Side-chain swaps in a minibinder against a CamS family protein

This site asks a binder to cover exposed nonpolar side chains while also satisfying polar loops and charges of both signs. The target is a CamS sex pheromone family protein from Lactobacillales, and the binder has 72 residues, with an N-terminal loop and two helices. Every structure and binding effect described here is computed, not measured.

Target sequence: MKKRKQVITGLALSMLCLLSACQSASLSKSVAGQSQTTNESNSKMKTNKSTLSASYYPAALSDGKYPLSESRGMLASRTTQANIENLERGLYELMKNTYSSEQYTLREGTLLSEDTLSKWLKPKSEENPEGLNPEASNAKERNQFKPRPLNSILEYNLLQKDNDQYQLKAITIALAMNCEDTFRSDGKEEKVAISREDALQSGKSLAEEVVKRIRQQEEYKKVPVQIALFYNRKSDSMAGGNFMAESVANAGNSLGNWVDYNRQSIVYGVDTPPKEEDNASFTRFRSEIESFFPQLSGLVGVGLYDNKRLIGIDFTINVPFAGYTENIALVQHTIASLEAIYPKDLQMSIKVKSAGHLAATISRGAGQGQFQYVVY

Starting binder: LKRKDYKLKLTEEQLEDYLREVTQLFIDQLTYLFTRNPEGFDDDEEYVLDQIIRNYRNQVELLTAIYEQGKR

Each variant makes one swap in the reference, the best binder so far, which at first is the starting sequence.

L63Y replaces a leucine in the binder's second helix that rests against target Met238. Introduce it and what you get is a large improvement in predicted binding, so it enters the reference. Tyr63 keeps that contact and binder Leu62 joins it, while binder Gln59 trades target Thr80 for hydrogen bonds to the backbone of target Ser235 and Ser237. The larger ring may seat the helix better against this loop.

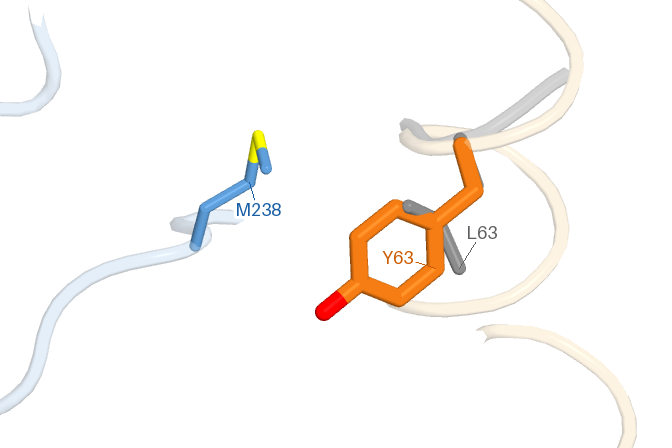
L63Y beside target Met238, with the old side chain in gray, the new one in orange and the target in blue. Dashes in these pictures mark polar contacts in a single prediction; the description keeps to bonds found in a majority of the models.

D44N alters a second-helix aspartate that lies against target Lys122 and forms a salt bridge with target Arg148. Think of it as a severe downgrade to predicted binding; Asp44 stays. The variant cannot be placed on the target with confidence. Since asparagine is nearly the same size, the missing charge is the likely cause.

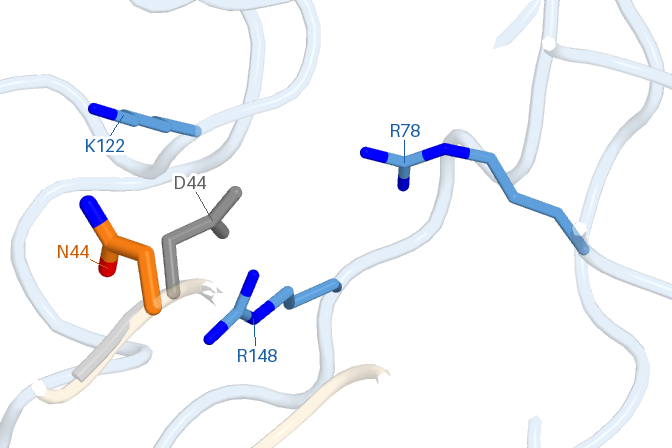
D44N laid onto the reference pose, with target Arg78, Lys122 and Arg148.

D50E lengthens another second-helix aspartate, this one paired with target Arg184. The swap is computed to be binding-neutral and is not kept. Glu50 only grazes the arginine, which suggests that the salt bridge contributes little.

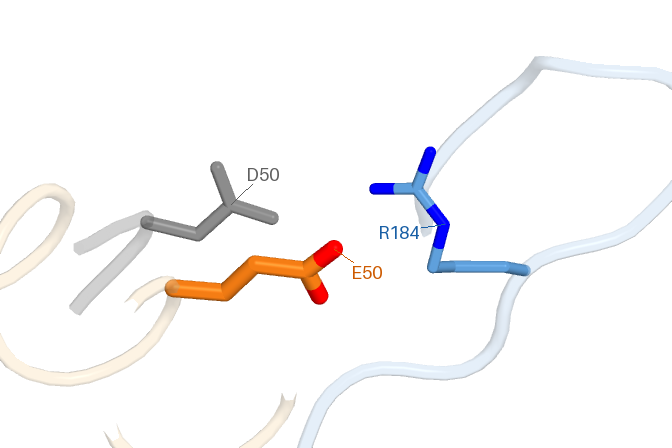
D50E beside target Arg184.

D50W puts an aromatic ring in place of that same partner of target Arg184. Following the swap, the modelled complex shows improved binding, and the variant becomes the reference. Trp50 lies against the arginine, and binder Asp17 gains contact with target Lys353. A broad indole face plausibly offers arginine a workable alternative to an ion pair.

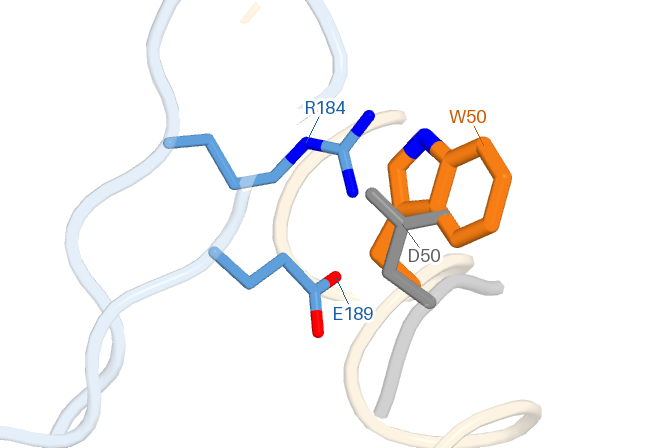
D50W with target Arg184 and Glu189.

N58D puts a charge on a second-helix residue that hydrogen-bonds to target Ser235 and touches target Asp236. Make the swap and there is no real shift in predicted binding, so the reference stands. Asp58 keeps those contacts and pairs with target Lys191, but sits near target Glu180, while binder Asn55 loses its hydrogen bond to Ser235. The gains and costs may cancel.

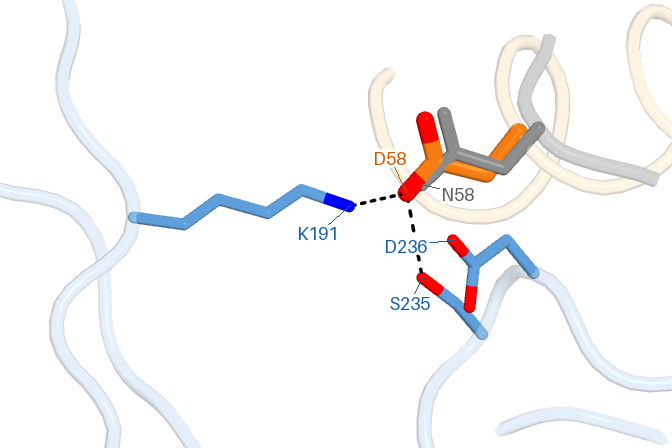
N58D with target Lys191, Ser235 and Asp236.

L25Y enlarges a first-helix leucine lying against target Thr80 and Gln81. It reads as a neutral swap for predicted binding and is set aside. Tyr25 keeps both contacts and hydrogen-bonds to the backbone of target Ala76. Binder Gln59, however, loses its bonds to target Ser235 and Ser237, possibly offsetting the addition.

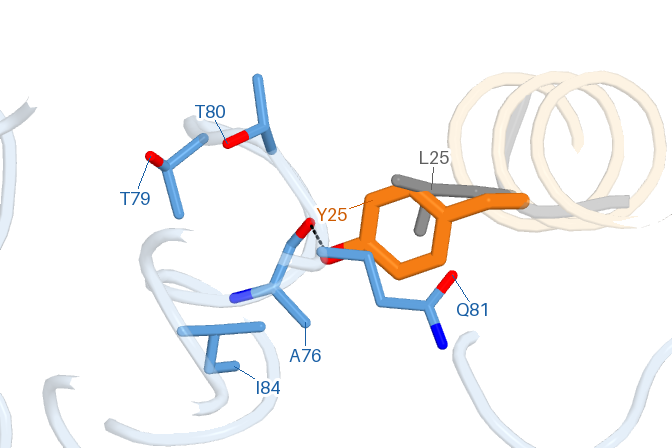
L25Y with target Ala76, Thr80 and Gln81.

L25N instead offers target Thr80 and Gln81 a small amide in place of the leucine. This too is binding-neutral in the prediction, and Leu25 stays. Asn25 only brushes Gln81, binder Gln59 again loses its bonds to the target backbone, and binder Asp17 leaves target Lys353. Close packing at position 25 appears dispensable.

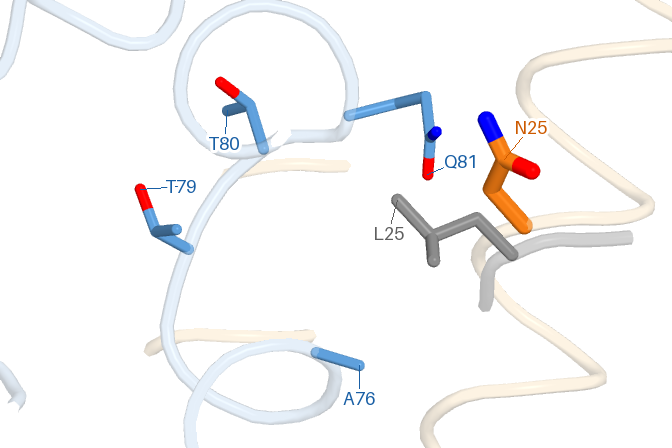
L25N with target Thr79, Thr80 and Gln81.

V48Q replaces a second-helix valine that scarcely reaches target Ser77 and Arg78. Following this swap, the complex shows improved predicted binding, and Gln48 is carried forward. The glutamine settles against Arg78, although binder Asp17 and Asn55 lose contact with target Lys353 and Thr80, respectively. A longer, polar side chain probably spans a gap that valine leaves open.

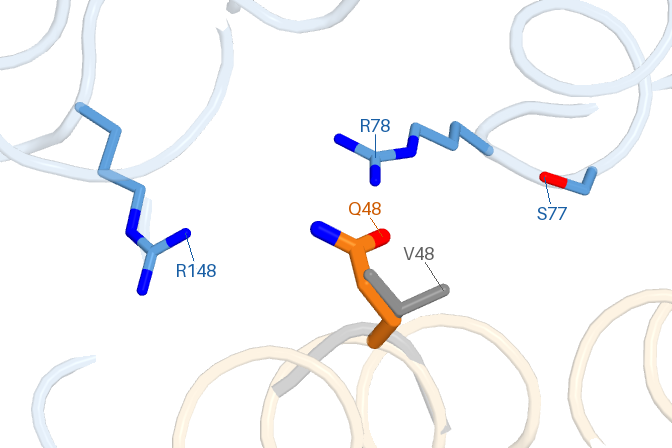
V48Q with target Ser77, Arg78 and Arg148.

D44H substitutes an imidazole for the binder carboxylate that meets target Lys122 and Arg148. Introduce it and the result is a steep decline in predicted binding, so the reference keeps Asp44. No reliable bound arrangement emerges. Histidine and asparagine differ in shape but both lack negative charge, strengthening the inference that this basic patch needs an acid.

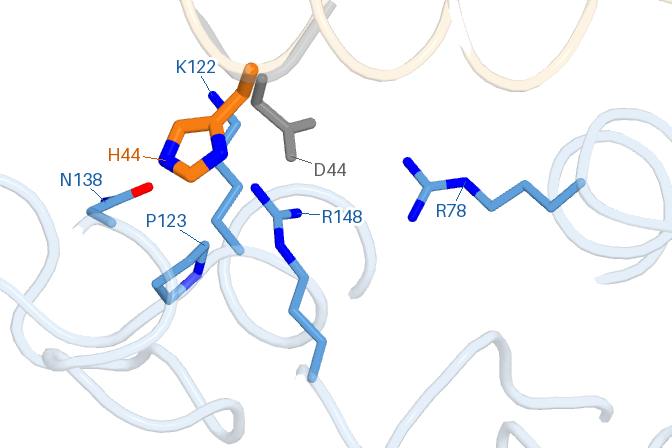
D44H laid onto the reference pose, near target Arg78, Lys122 and Arg148.

W50D returns the binder tryptophan resting on target Arg184 to aspartate. Think of the reversal as neutral for computed binding; Trp50 remains. The salt bridge re-forms. The contacts do not explain why tryptophan's earlier advantage is absent now that binder Gln48 is present, so that advantage may be marginal or depend on context.

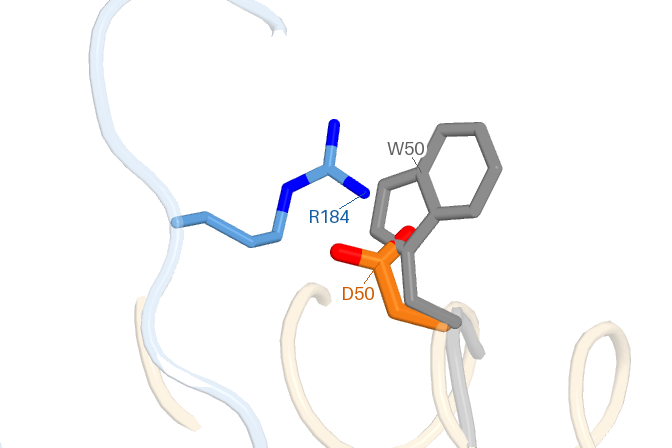
W50D beside target Arg184.

T11S removes a methyl group from a binder loop threonine in faint contact with target Leu296, Ser297 and Gly298. The swap is predicted to be binding-neutral and is not adopted. Ser11 rests against Ser297 and hydrogen-bonds to its backbone, and binder Glu13 also bonds to that serine. These bonds may merely replace ones made with water.

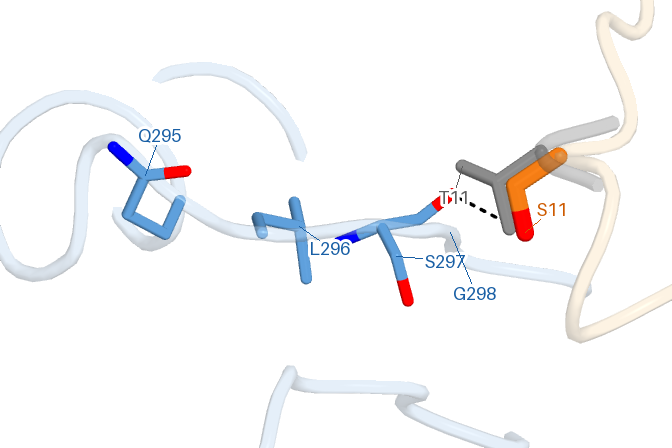
T11S with target Leu296, Ser297 and Gly298.

E46D shortens a second-helix glutamate that touches target Lys5 and forms a salt bridge with it. Following the swap, the modelled complex shows essentially unchanged binding, and Glu46 stays. Asp46 makes no lasting target contact, so this ion pair seems expendable.

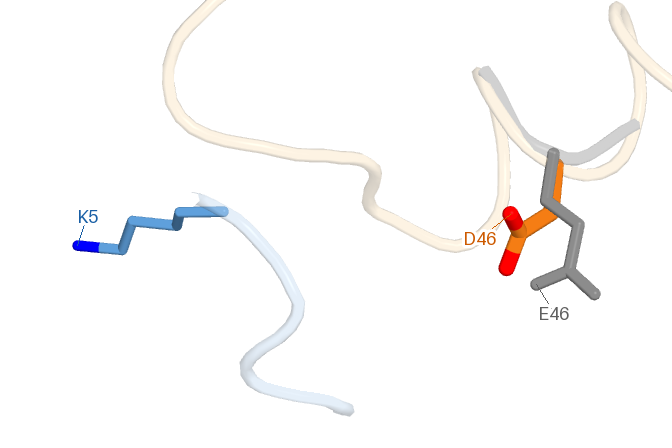
E46D beside target Lys5.

T11L places a larger, nonpolar side chain where the binder's threonine skims target residues 296 to 298. Introduce it and what you get is a large decline in expected binding, so Thr11 stays. Leu11 finds no steady partner and the binder shifts. Binder Tyr6 moves from target Val270 to Gln295, binder Leu10 meets target Leu296 and Ser297, and binder Lys7 loses its packing and backbone hydrogen bond with target Gly269. Leucine may be too bulky for a spot that accepts threonine or serine.

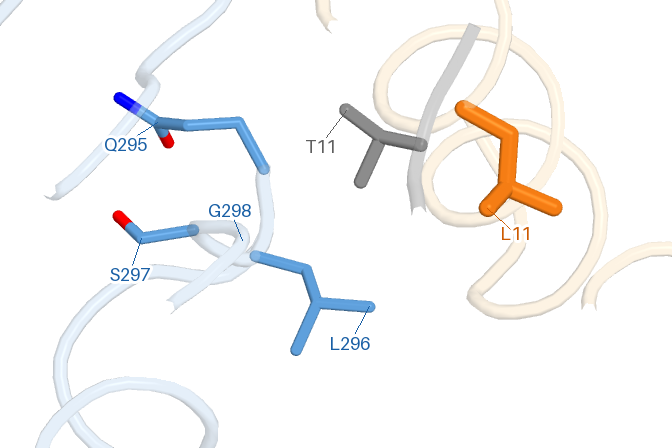
T11L with target Gln295, Leu296, Ser297 and Gly298.

Y6N removes the binder loop's aromatic contact with target Val270. Consider it a neutral swap for predicted binding, leaving the reference as it is. Asn6 touches target Asn279, and the backbone of binder Lys7 bonds to target Arg286 instead of Gly269. Binder Leu8 loses target Val300, while binder Thr11 gains target Leu296. The loop apparently compensates with other partners.

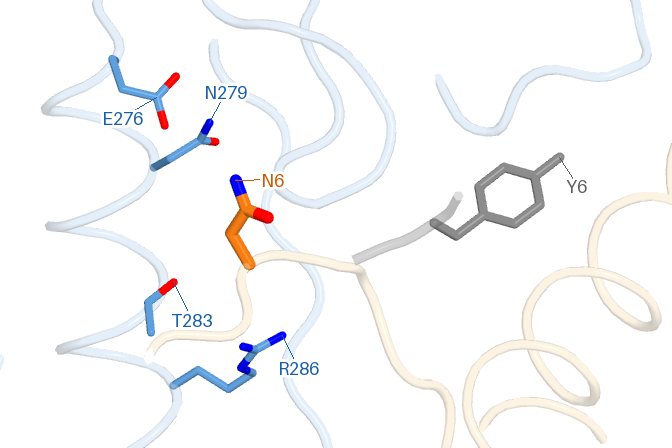
Y6N, with the old binder laid onto the new pose, near target Glu276, Asn279, Thr283 and Arg286.

R36K exchanges a first-helix arginine that forms salt bridges with target Glu114 and Asp115. The swap is binding-neutral by computation and is not kept. Lys36 holds only Glu114. Elsewhere, binder Thr11 and Phe41 gain contact with target Leu296 and Ile8, respectively, and binder Tyr32 bonds to the backbone of target Met74. Keeping a positive charge beside Glu114 may suffice.

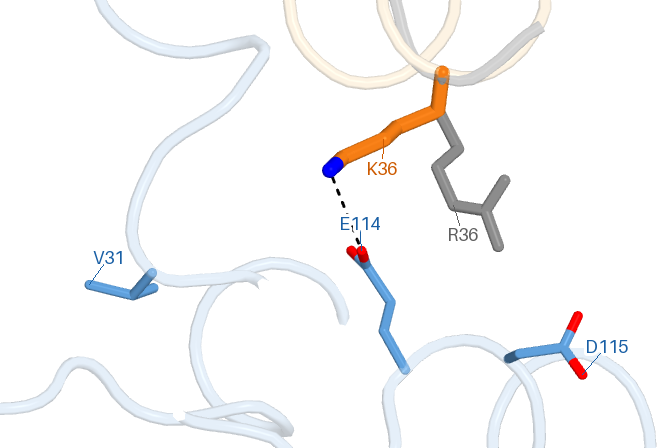
R36K with target Val31, Glu114 and Asp115.

The highest-ranked design of the series carries V48Q, D50W and L63Y. Its predicted binding is far better than that of the start, and its interface is modelled with confidence.

Final binder: LKRKDYKLKLTEEQLEDYLREVTQLFIDQLTYLFTRNPEGFDDDEEYQLWQIIRNYRNQVELYTAIYEQGKR

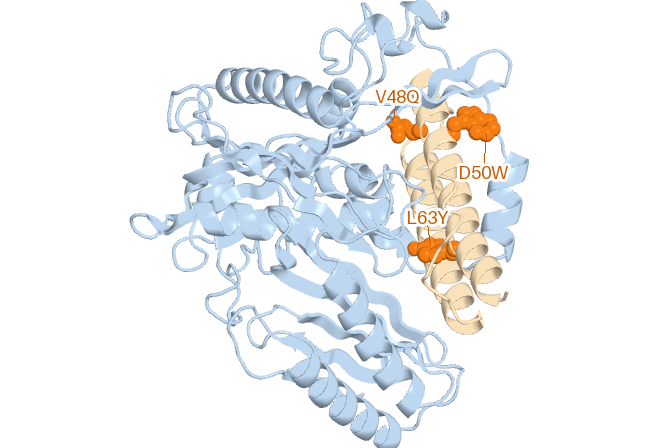
The final complex, with the target in pale blue, the binder in pale orange and the side chains from V48Q, D50W and L63Y as orange spheres.

Against this target, the predictions most strongly favor tyrosine at binder position 63, against target Met238, and aspartate at 44, between target Lys122 and Arg148. Binder Leu8, Tyr18, Leu62 and Ile66 complete the nonpolar cover of Met238, though none is varied here. Glutamine at 48, long enough to reach target Arg78, is also favored. Tryptophan at 50, on target Arg184, is a less certain preference.

The predictions argue against removing the negative charge at binder position 44 and against a bulky nonpolar residue at 11, where small hydroxyl side chains fit. They tolerate the swaps tried at binder positions 6, 25, 36, 46 and 58, and give little reason to add hydrogen bonds or salt bridges for their own sake: the value of a polar contact appears to depend on where it sits and what it displaces.